# Shaping a minibinder against a flavin-dependent oxidoreductase

An arginine in a loop of the target offers a binder two kinds of hold: a positively charged side chain for salt bridges and an exposed backbone for hydrogen bonds. It belongs to an LLM class flavin-dependent oxidoreductase from the Terrabacteria group, and facing it is a helical minibinder of 64 residues. All complexes described here are computed models, and the binding outcomes drawn from them are predictions rather than measurements.

Target sequence: MCGHAVIRVGLDVHDSILGQQPEASRRLLERAAESGLDFLVVGYHLSFQRGQGFDGIVSAAFALAAHPSLPVLISVYQLALRHPLAVARQLSSIAQVAPGRLVLGVGAGGEDRMEVVNAGVDPATRGRRLDESIRVLRLLASGEPIDFDGDFFKLRQALVLPTPSPAIPIVVGGRSAAALRRVAMLGDGWLPMFASPRRLRDSVERINELAASAGRQLSISPTLSVWCGLDREGGRARALLTATLEHLYSRPYEDFRNLTYAGTPTEVADALLPYIEAGCGDFSLLAVAESWESAVEHAAAVRHRLIEVAGALPAGNLS

Starting binder: MDEESKREIEILKKMARRNRQMRIDGEVDQEQFDNAKGFLLQALVDIQGDDYEGLEEFEALFEI

The predicted pose of the binder on its target:
Amino acid sequence: MCGHAVIRVGLDVHDSILGQQPEASRRLLERAAESGLDFLVVGYHLSFQRGQGFDGIVSAAFALAAHPSLPVLISVYQLALRHPLAVARQLSSIAQVAPGRLVLGVGAGGEDRMEVVNAGVDPATRGRRLDESIRVLRLLASGEPIDFDGDFFKLRQALVLPTPSPAIPIVVGGRSAAALRRVAMLGDGWLPMFASPRRLRDSVERINELAASAGRQLSISPTLSVWCGLDREGGRARALLTATLEHLYSRPYEDFRNLTYAGTPTEVADALLPYIEAGCGDFSLLAVAESWESAVEHAAAVRHRLIEVAGALPAGNLS
Amino acid sequence: MDEESKREIEILKKMARRNRQMRIDGEVDQEQFDNAKGFLLQALVDIQGDDYEGLEEFEALFEI
């Protein structure tokens, strides 16, 4: 985030690219591309909760192929669950169809321990495997044969061509000390969720300190994932968000209200202003609305309002 | 780990114990129980990251 507020807003579409009828997915992608949204976000699950999910790289590939300009963020890919050479091939292949439009979000994962075990991975090794995988992907992006002698991955004269041009950014999720260090040492960006504006500001400062101490020139602009309810009427927006969160978490909405937002697009955008002041210009909206069509329209309206209010802020006063 | 994160983890532990009790009492079915467990574990991993010891202890809170 520089002294000029550069605001980007994306819509998180979860599994909808592969999880609904192809015609509906194509229509969603067309509406999103026409809406002025800056990117789409797709999810990833290998075998979540006894078999649920869709592959995030496959989801991203379909979304990227269906439209020529809209970028896609995968939030997040469990990179540790397979060999990074195979991932490098997938990334190289996507870059041929959609150069410069993919961002790979990664995280340690492991919330479903049996998913990890069934993938042939010891859950205790997730973080170290993730670190090695990121390093391998970076080395392969050089376009030169590489040797790598890690604890988990060993490569001799490995090469995956063509290399993506431009490079595919790797952004890191989580807010643990290990996650912040991973951003600082290995990442190109940070994907927080459920962070207050103060925690977000403090974490960015910590990432920058760690990166500087390691000699990295890194300027982090976090992409905040945020649950929001959106409707023309604020009461309905809250009802939609409440129903969704209570279903997903089997918990009363009151447990989430402090870091989730519901209202008209203007109300939600205004509630996000403290994040802009804390140095966050990128938002991934987990938007709950009456339909995907409404979610696209309302998310675009949130974007419009955020750009308007950010343009009113003095340059360099962002925390 | 800062104090705010420690408080958040304690809240997650309370929620985990409550989810377990709701399943025992029949207030949620197996699918609902598993969904909530999954999301609570996601929240824990987000805070603790790579730390496996805390994850294992937390997961044990769901055992019936």
């Amino acid at each position: 985030m520089c002294g000029h507020a550069v605001i980007r807003v994306g819509l998180d579409v979860h599994d909808s690219i592969l999880g609904q009828q192809p015609e509906a997915s194509r229509r969603l992608l067309e509406r999103a591309a026409e809406s002025g949204l800056d990117f789409l976000v797709v999810g990833y699950h290998l075998s979540f909760q006894r078999g649920q999910g869709f592959d995030g790289i496959v989801s991203a590939a379909f979304a990227l192929a269906a439209h020529p300009s809209l970028p896609v963020l995968i939030s997040v890919y469990q990179l540790a669950l397979r060999h990074p050479l195979a991932v490098a091939r997938q990334l190289s292949s996507i870059a041929q169809v959609a150069p410069g439009r993919l961002v790979l979000g990664v995280g340690a994962g492991g919330e479903d321990r049996m998913e990890v075990v069934n993938a042939g991975v010891d859950p205790a090794t997730r973080g170290r495997r993730l670190d090695e995988s990121i390093r391998v992907l970076r080395l392969l992006a050089s376009g030169e044969p590489i040797d790598f002698d890690g604890d988990f991955f060993k490569l001799r004269q490995a090469l995956v061509l063509p290399t993506p041009s431009p490079a595919i950014p790797i952004v890191v999720g989580g807010r643990s000390a290990a996650a912040l260090r991973r951003v600082a040492m290995l990442g190109d960006g940070w994907l927080p969720m459920f962070a207050s504006p103060r925690r977000l500001r403090d974490s960015v400062e910590r990432i920058n300190e760690l990166a500087a101490s390691a000699g990295r020139q890194l300027s982090i602009s976090p992409t905040l994932s945020v649950w929001c309810g959106l409707d023309r009427e604020g009461g309905r927006a809250r009802a939609l968000l409440t129903a969704t969160l209570e279903h997903l978490y089997s918990r009363p909405y009151e447990d989430f209200r402090n870091l989730t937002y519901a209202g008209t697009p203007t109300e939600v955008a205004d509630a996000l202003l403290p994040y802009i002041e804390a140095g966050c210009g990128d938002f991934s909206l987990l938007a709950v609305a009456e339909s995907w069509e409404s979610a696209v329209e309302h998310a675009a309206a949130v974007r419009h309002r955020l750009i308007e209010v950010a343009g009113a802020l003095p340059a360099g006063n962002l925390s | 780990m800062d104090e705010e994160s420690k408080r958040e983890i304690e809240i997650l532990k309370k929620m985990a114990r409550r989810n377990r009790q709701m399943r025992i009492d029949g207030e949620v079915d197996q699918e609902q129980f598993d969904n909530a467990k999954g999301f609570l574990l996601q929240a824990l991993v987000d805070i603790q990251g790579d730390d496996y010891e805390g994850l294992e202890e937390f997961e044990a809170l769901f055992e019936i």

That arginine is the target's R175. At the start it pairs with E8 on the binder's first helix and D46 on the second, while the binder's third helix lies against target R113, P123 and A124. Each mutant below is made from, and compared with, the best design so far, called the parent.

## Mutant 1: D50→H

Replacing D50 with histidine weakens the modelled interaction. In the parent, this aspartate sits in the loop after the second helix, rests against target G127 and A178, and forms a salt bridge with target R182. The mutant cannot be placed reliably, so its contacts are unknown. A largely neutral histidine would ease repulsion from the target's nearby D131, but giving up the salt bridge probably costs more. D50 stays.

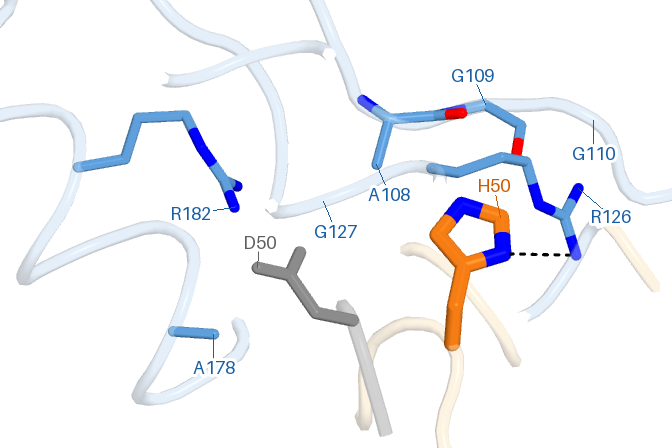
Close-up of D50→H, with the old side chain gray, the new one orange, and target residues including G127, A178 and R182 blue. In every panel, a dashed line is a polar contact in that particular model; the discussion ignores those that don't recur across predictions.

## Mutant 2: Y52→R

With Y52→R, in the third helix, the modelled interaction also gets weaker. The parent's tyrosine lies against target P123 and A124, and no dependable arrangement emerges for the arginine. Target R113 and R126 are close by, so another positive charge is plausibly unwelcome here. The starting design remains the parent.

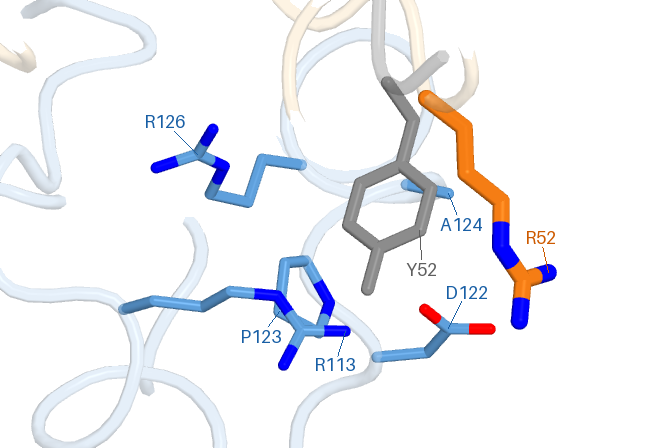
Y52→R is shown with target R113, P123, A124 and R126.

## Mutant 3: N35→D

N35→D leaves the modelled interaction essentially unchanged. The asparagine, on the second helix, hydrogen bonds to target Q49, whereas the aspartate only grazes target Q49, H247 and L248. Elsewhere, binder M15 and L40 gain contact with target Y249, and binder D46 loses its salt bridge to target R175. These changes may offset one another, or each may matter little. The replacement is not kept.

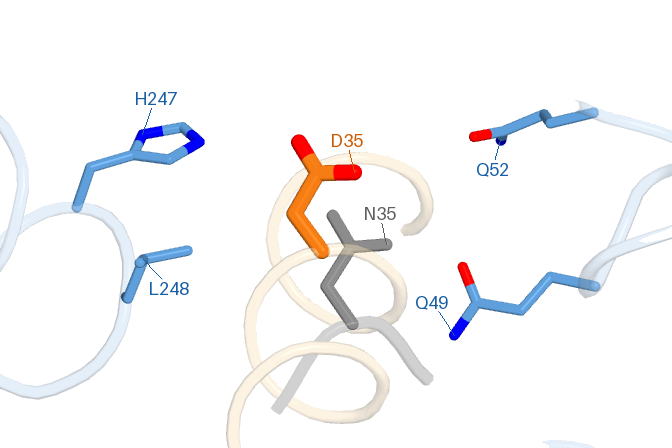
N35→D appears beside target Q49, H247 and L248.

## Mutant 4: E8→D

The modelled interaction gets stronger with E8→D. Glutamate at this first-helix position bridges to target R175 and R199, while aspartate, a methylene shorter, pairs with R175 alone. The binder shifts on the target: its S5 gains a hydrogen bond to target R175, and its F39 meets target W227. In exchange, binder D46 loses its salt bridge to target R175, and binder G49 its backbone hydrogen bond to target R126.

The benefit seems to come from the way the whole binder settles, which shows why tallying salt bridges can mislead. This mutant becomes the parent.

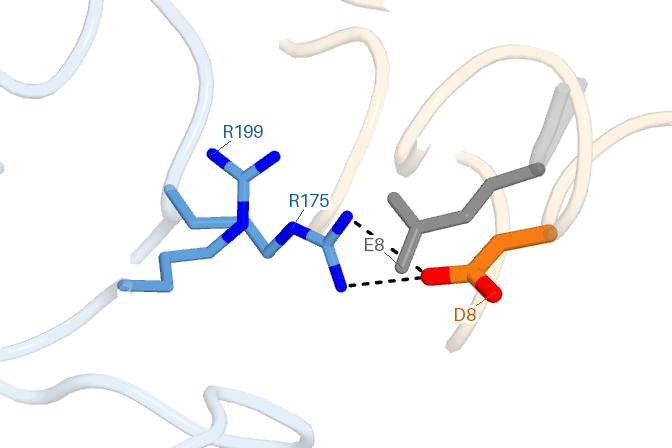
E8→D is drawn with target R175 and R199.

## Mutant 5: D8→I and A43→G

Together, D8→I and A43→G make the modelled interaction far weaker. Isoleucine cannot keep the salt bridge to target R175, and it merely brushes that residue and target F194 and L259. On the second helix, glycine lacks the methyl group that A43 sets against target F194, and it generally makes helices less stable. The return of the hydrogen bond between binder G49 and target R126 does not compensate. Either replacement could be responsible, and neither is carried forward.

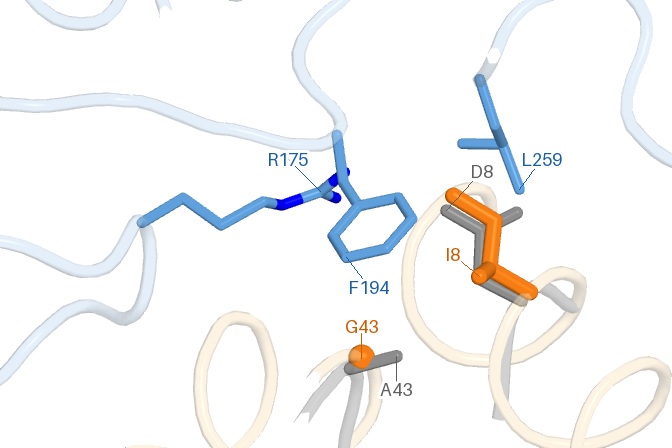
D8→I and A43→G are shown with target R175, F194 and L259.

## Mutant 6: M22→I and I47→L

A much weaker modelled interaction follows from M22→I with I47→L. In the parent, M22 on the first helix has no consistent contact with the target, while I47 on the second leans on target R175. Leucine branches farther from the backbone than isoleucine and might fit that arginine less well. However, the mutant's placement is uncertain and the two effects cannot be separated. Both replacements are dropped.

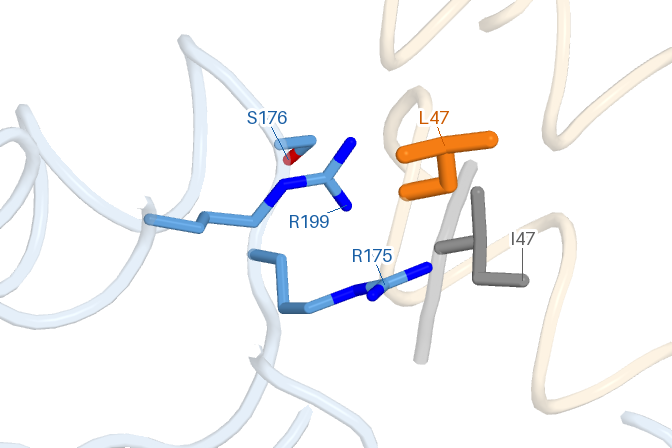
I47→L is seen with target R175, S176 and R199.

## Mutant 7: S5→R

S5→R sharply weakens the modelled interaction. The parent's small serine, early in the first helix, hydrogen bonds to target R175 and R199. Modelling gives no trustworthy position for the mutant, but a long, positive side chain between those arginines would be expected to bring both crowding and repulsion. The serine is retained.

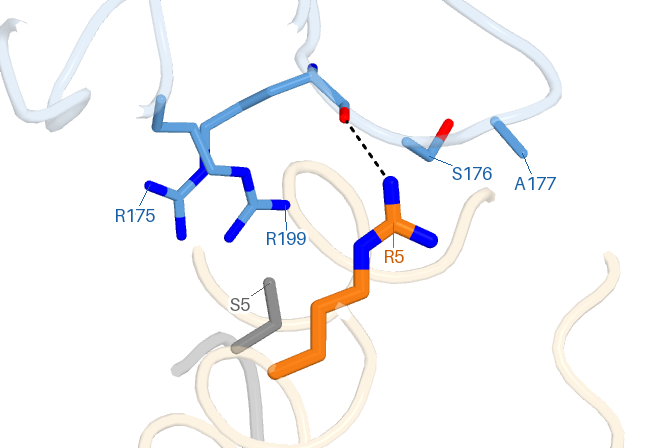
S5→R is pictured among target R175, S176, A177 and R199.

## Mutant 8: V45→I

When V45 becomes isoleucine, the modelled interaction gets far weaker. The valine, on the second helix, fits against G109 and E111 in a target loop. Because glycine has no side chain, this contact runs close to the target's backbone, where there may be no room for an extra carbon. That remains an inference, since the mutant has no well-defined placement. The parent keeps its valine.

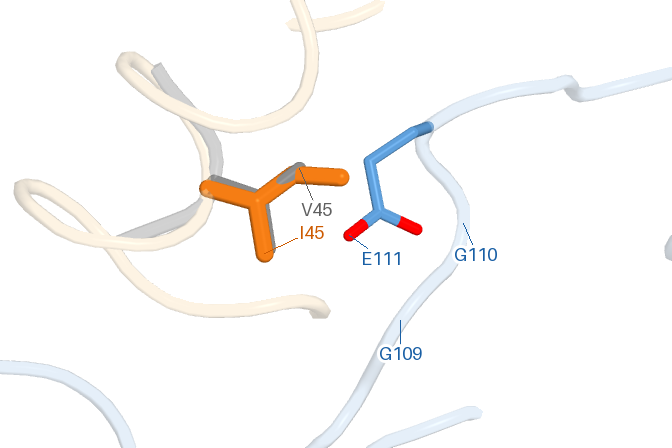
V45→I, laid onto the parent's pose, is shown with target G109, G110 and E111.

## Mutant 9: M22→Y and Q32→K

Combining M22→Y with Q32→K greatly weakens the modelled interaction. The parent's M22 makes no lasting contact, its Q32 on the second helix only skims target H247, and the mutant's position is unresolved. The contacts do not explain so large a loss. Both mutants that alter M22 fare badly, but each carries a second replacement, so the methionine cannot be singled out. The parent stands.

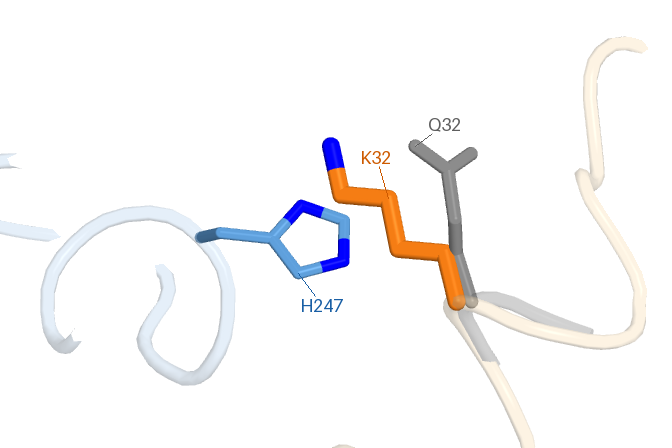
Q32→K, superimposed on the parent's pose, appears with target H247.

## Mutant 10: D2→K

The modelled interaction is much weaker after D2→K. In the parent, this aspartate in the N-terminal loop forms a salt bridge with target R199. Where the lysine would sit is unclear, but reversing the charge likely turns an attraction into a repulsion. D2 is kept.

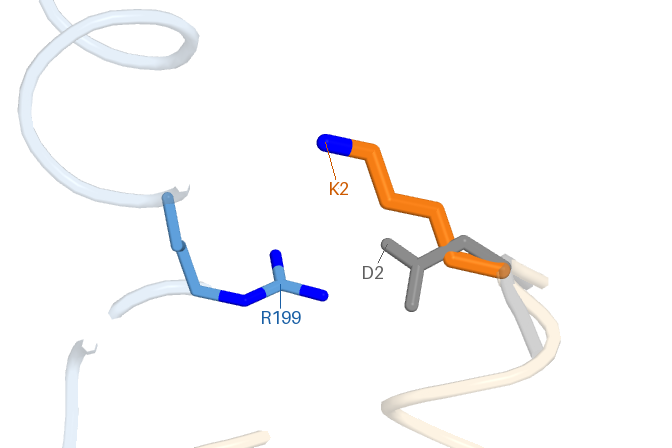
D2→K is overlaid on the parent's pose beside target R199.

## Mutant 11: N35→F and Y52→D

Pairing N35→F with Y52→D strengthens the modelled interaction. N35 has no stable partner in this parent, whereas phenylalanine reaches target W227, T244 and L245, a largely nonpolar patch suited to an aromatic ring. At binder position 52, tyrosine lies against target R113, P123 and A124. Aspartate keeps the contact with P123 and A124 and forms salt bridges with target R113 and R126, a charge match consistent with the earlier loss from Y52→R.

Elsewhere, binder Q42 meets target M193, binder D50 meets target G127, and binder G49 regains its hydrogen bond to target R126. Binder E59 gives up its salt bridge to target R113. Both replacements make chemical sense, but neither is tested alone, so the credit cannot be divided. They pass together into the new parent.

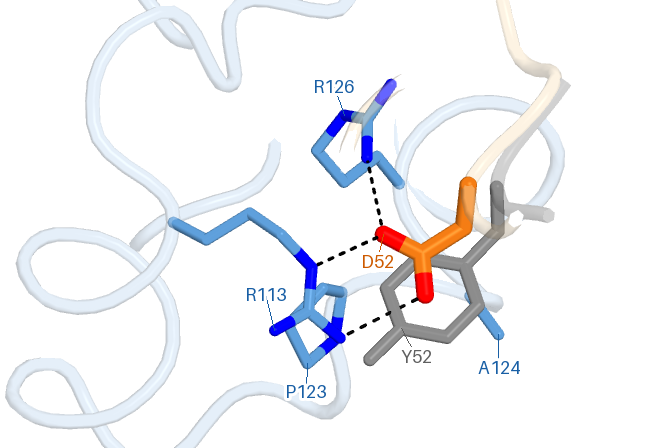
Y52→D is drawn with target R113, P123, A124 and R126.

## Mutant 12: E4→R

E4→R makes the modelled interaction far weaker. The glutamate on the first helix forms a salt bridge with target R199, and the replacement puts a positive charge beside that same arginine. Neighbouring binder S5 also loses its hydrogen bond to R199. Taken with D2→K and S5→R, this suggests that the target disfavors added positive charge at this end of the binder. E4 stays in place.

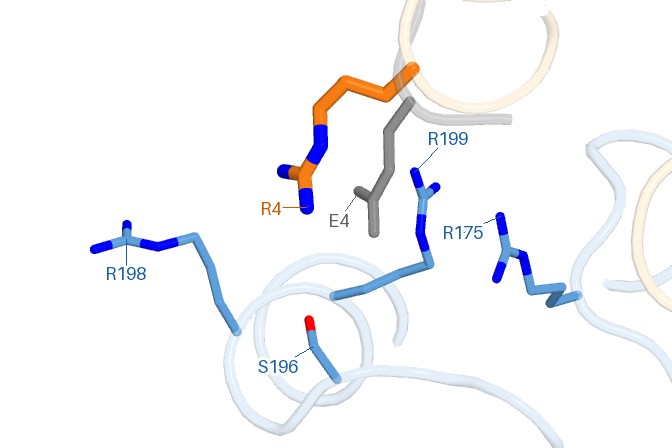
E4→R is shown near target R175, S196, R198 and R199.

## Mutant 13: D8→E

With D8→E, which restores the starting residue, the modelled interaction holds about level. Either acid bridges to target R175 and rests on target F256. Binder E4 gains a salt bridge to target R198, and target R126 trades its salt bridge with binder D52 for a backbone hydrogen bond with binder D50.

Aspartate's earlier advantage does not reappear, so the effect of side-chain length here seems to depend on the rest of the binder. The parent keeps D8.

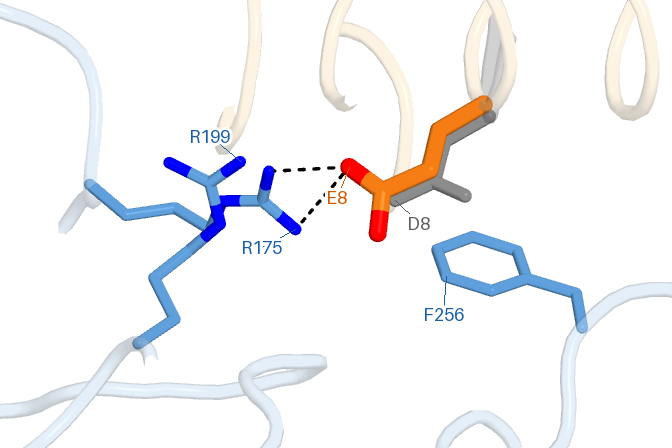
D8→E appears with target R175, R199 and F256.

## Mutant 14: D46→T

Replacing D46 with threonine yields a stronger modelled interaction. In the parent, this second-helix aspartate lies against target G174 and F194 without a salt bridge, and its backbone hydrogen bonds to the backbone of target R175 and S176. Threonine keeps the packing and the backbone bond to R175, and adds contact with target M193. The bond to S176 is lost, as are the links from binder G49 and D52 to target R126.

An uncharged, branched side chain probably suits these nonpolar neighbours better than an unpaired acid does. T46 is carried forward.

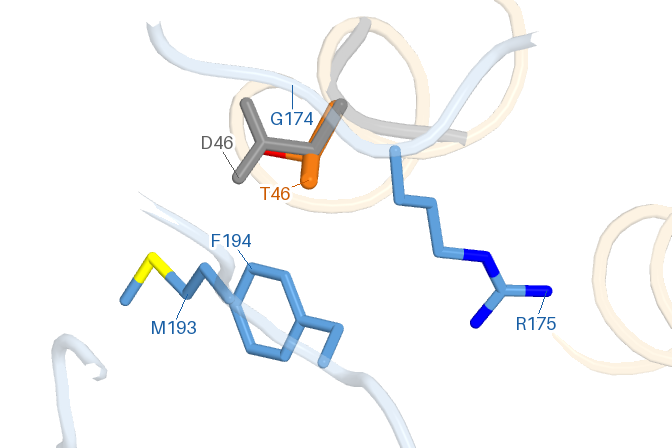
D46→T is pictured with target G174, R175, M193 and F194.

## Mutant 15: T46→V

T46→V makes little difference to the modelled interaction. Valine has nearly the shape of threonine, with a methyl in place of the hydroxyl. It preserves the contacts with target G174, M193 and F194 and the backbone bond to target R175, against which it now also rests. This suggests that the hydroxyl is dispensable and that a compact, neutral side chain is what counts. The parent retains T46.

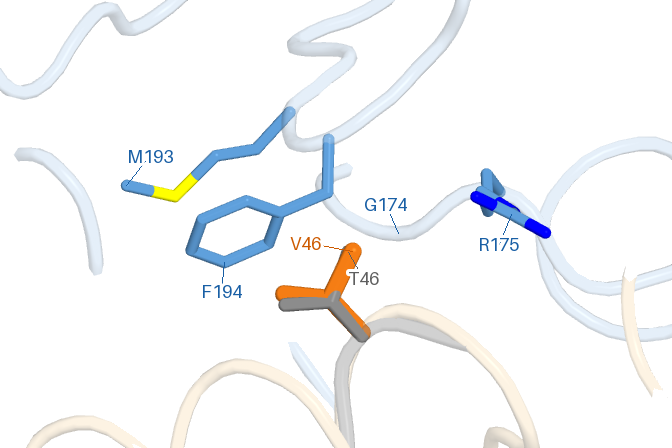
T46→V is seen with target G174, R175, M193 and F194.

## The design with E8→D, N35→F, D46→T and Y52→D

The best design overall is mutant 14, which carries these four replacements. Its modelled interaction is far stronger than that of the start, and its interface is predicted with confidence.

Final binder: MDEESKRDIEILKKMARRNRQMRIDGEVDQEQFDFAKGFLLQALVTIQGDDDEGLEEFEALFEI

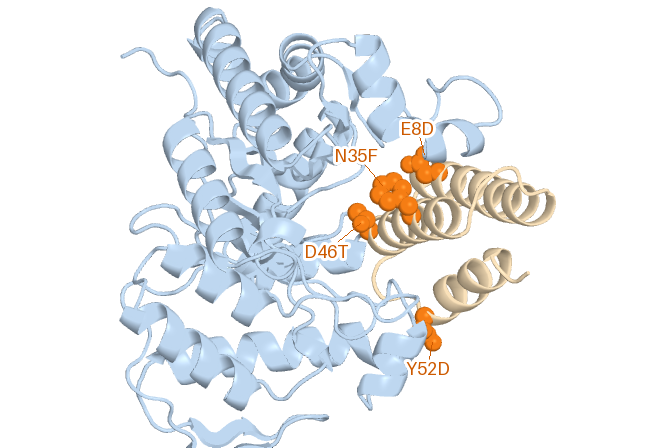
The whole final complex shows the target in pale blue and the binder in pale orange, with side chains that differ from the start as orange spheres.

## What the predictions favor

Opposite target R175 and R199, the predictions favor acids at binder positions 2, 4 and 8 and a small hydrogen-bonding residue at 5. Either acid can serve at 8 once F35 and D52 are present. Another basic patch is matched by binder D50, which pairs with target R182, and by binder D52 and E56, which pair with target R113.

Along the second helix, the models favor closely fitted, uncharged side chains. Binder F35 and F39 cover target W227 and L245, although F35, like D52, is supported only as part of a pair. Position 46 is best filled by threonine or valine against target M193 and F194, with its backbone bonded to target R175. Position 45 favors valine against target G109 and E111.

The predictions argue against positive charge at binder positions 2, 4, 5 and 52, histidine at 50, and extra bulk at 45. M22, Q32, A43 and I47 are prudently left alone, though the evidence for each comes only from double replacements.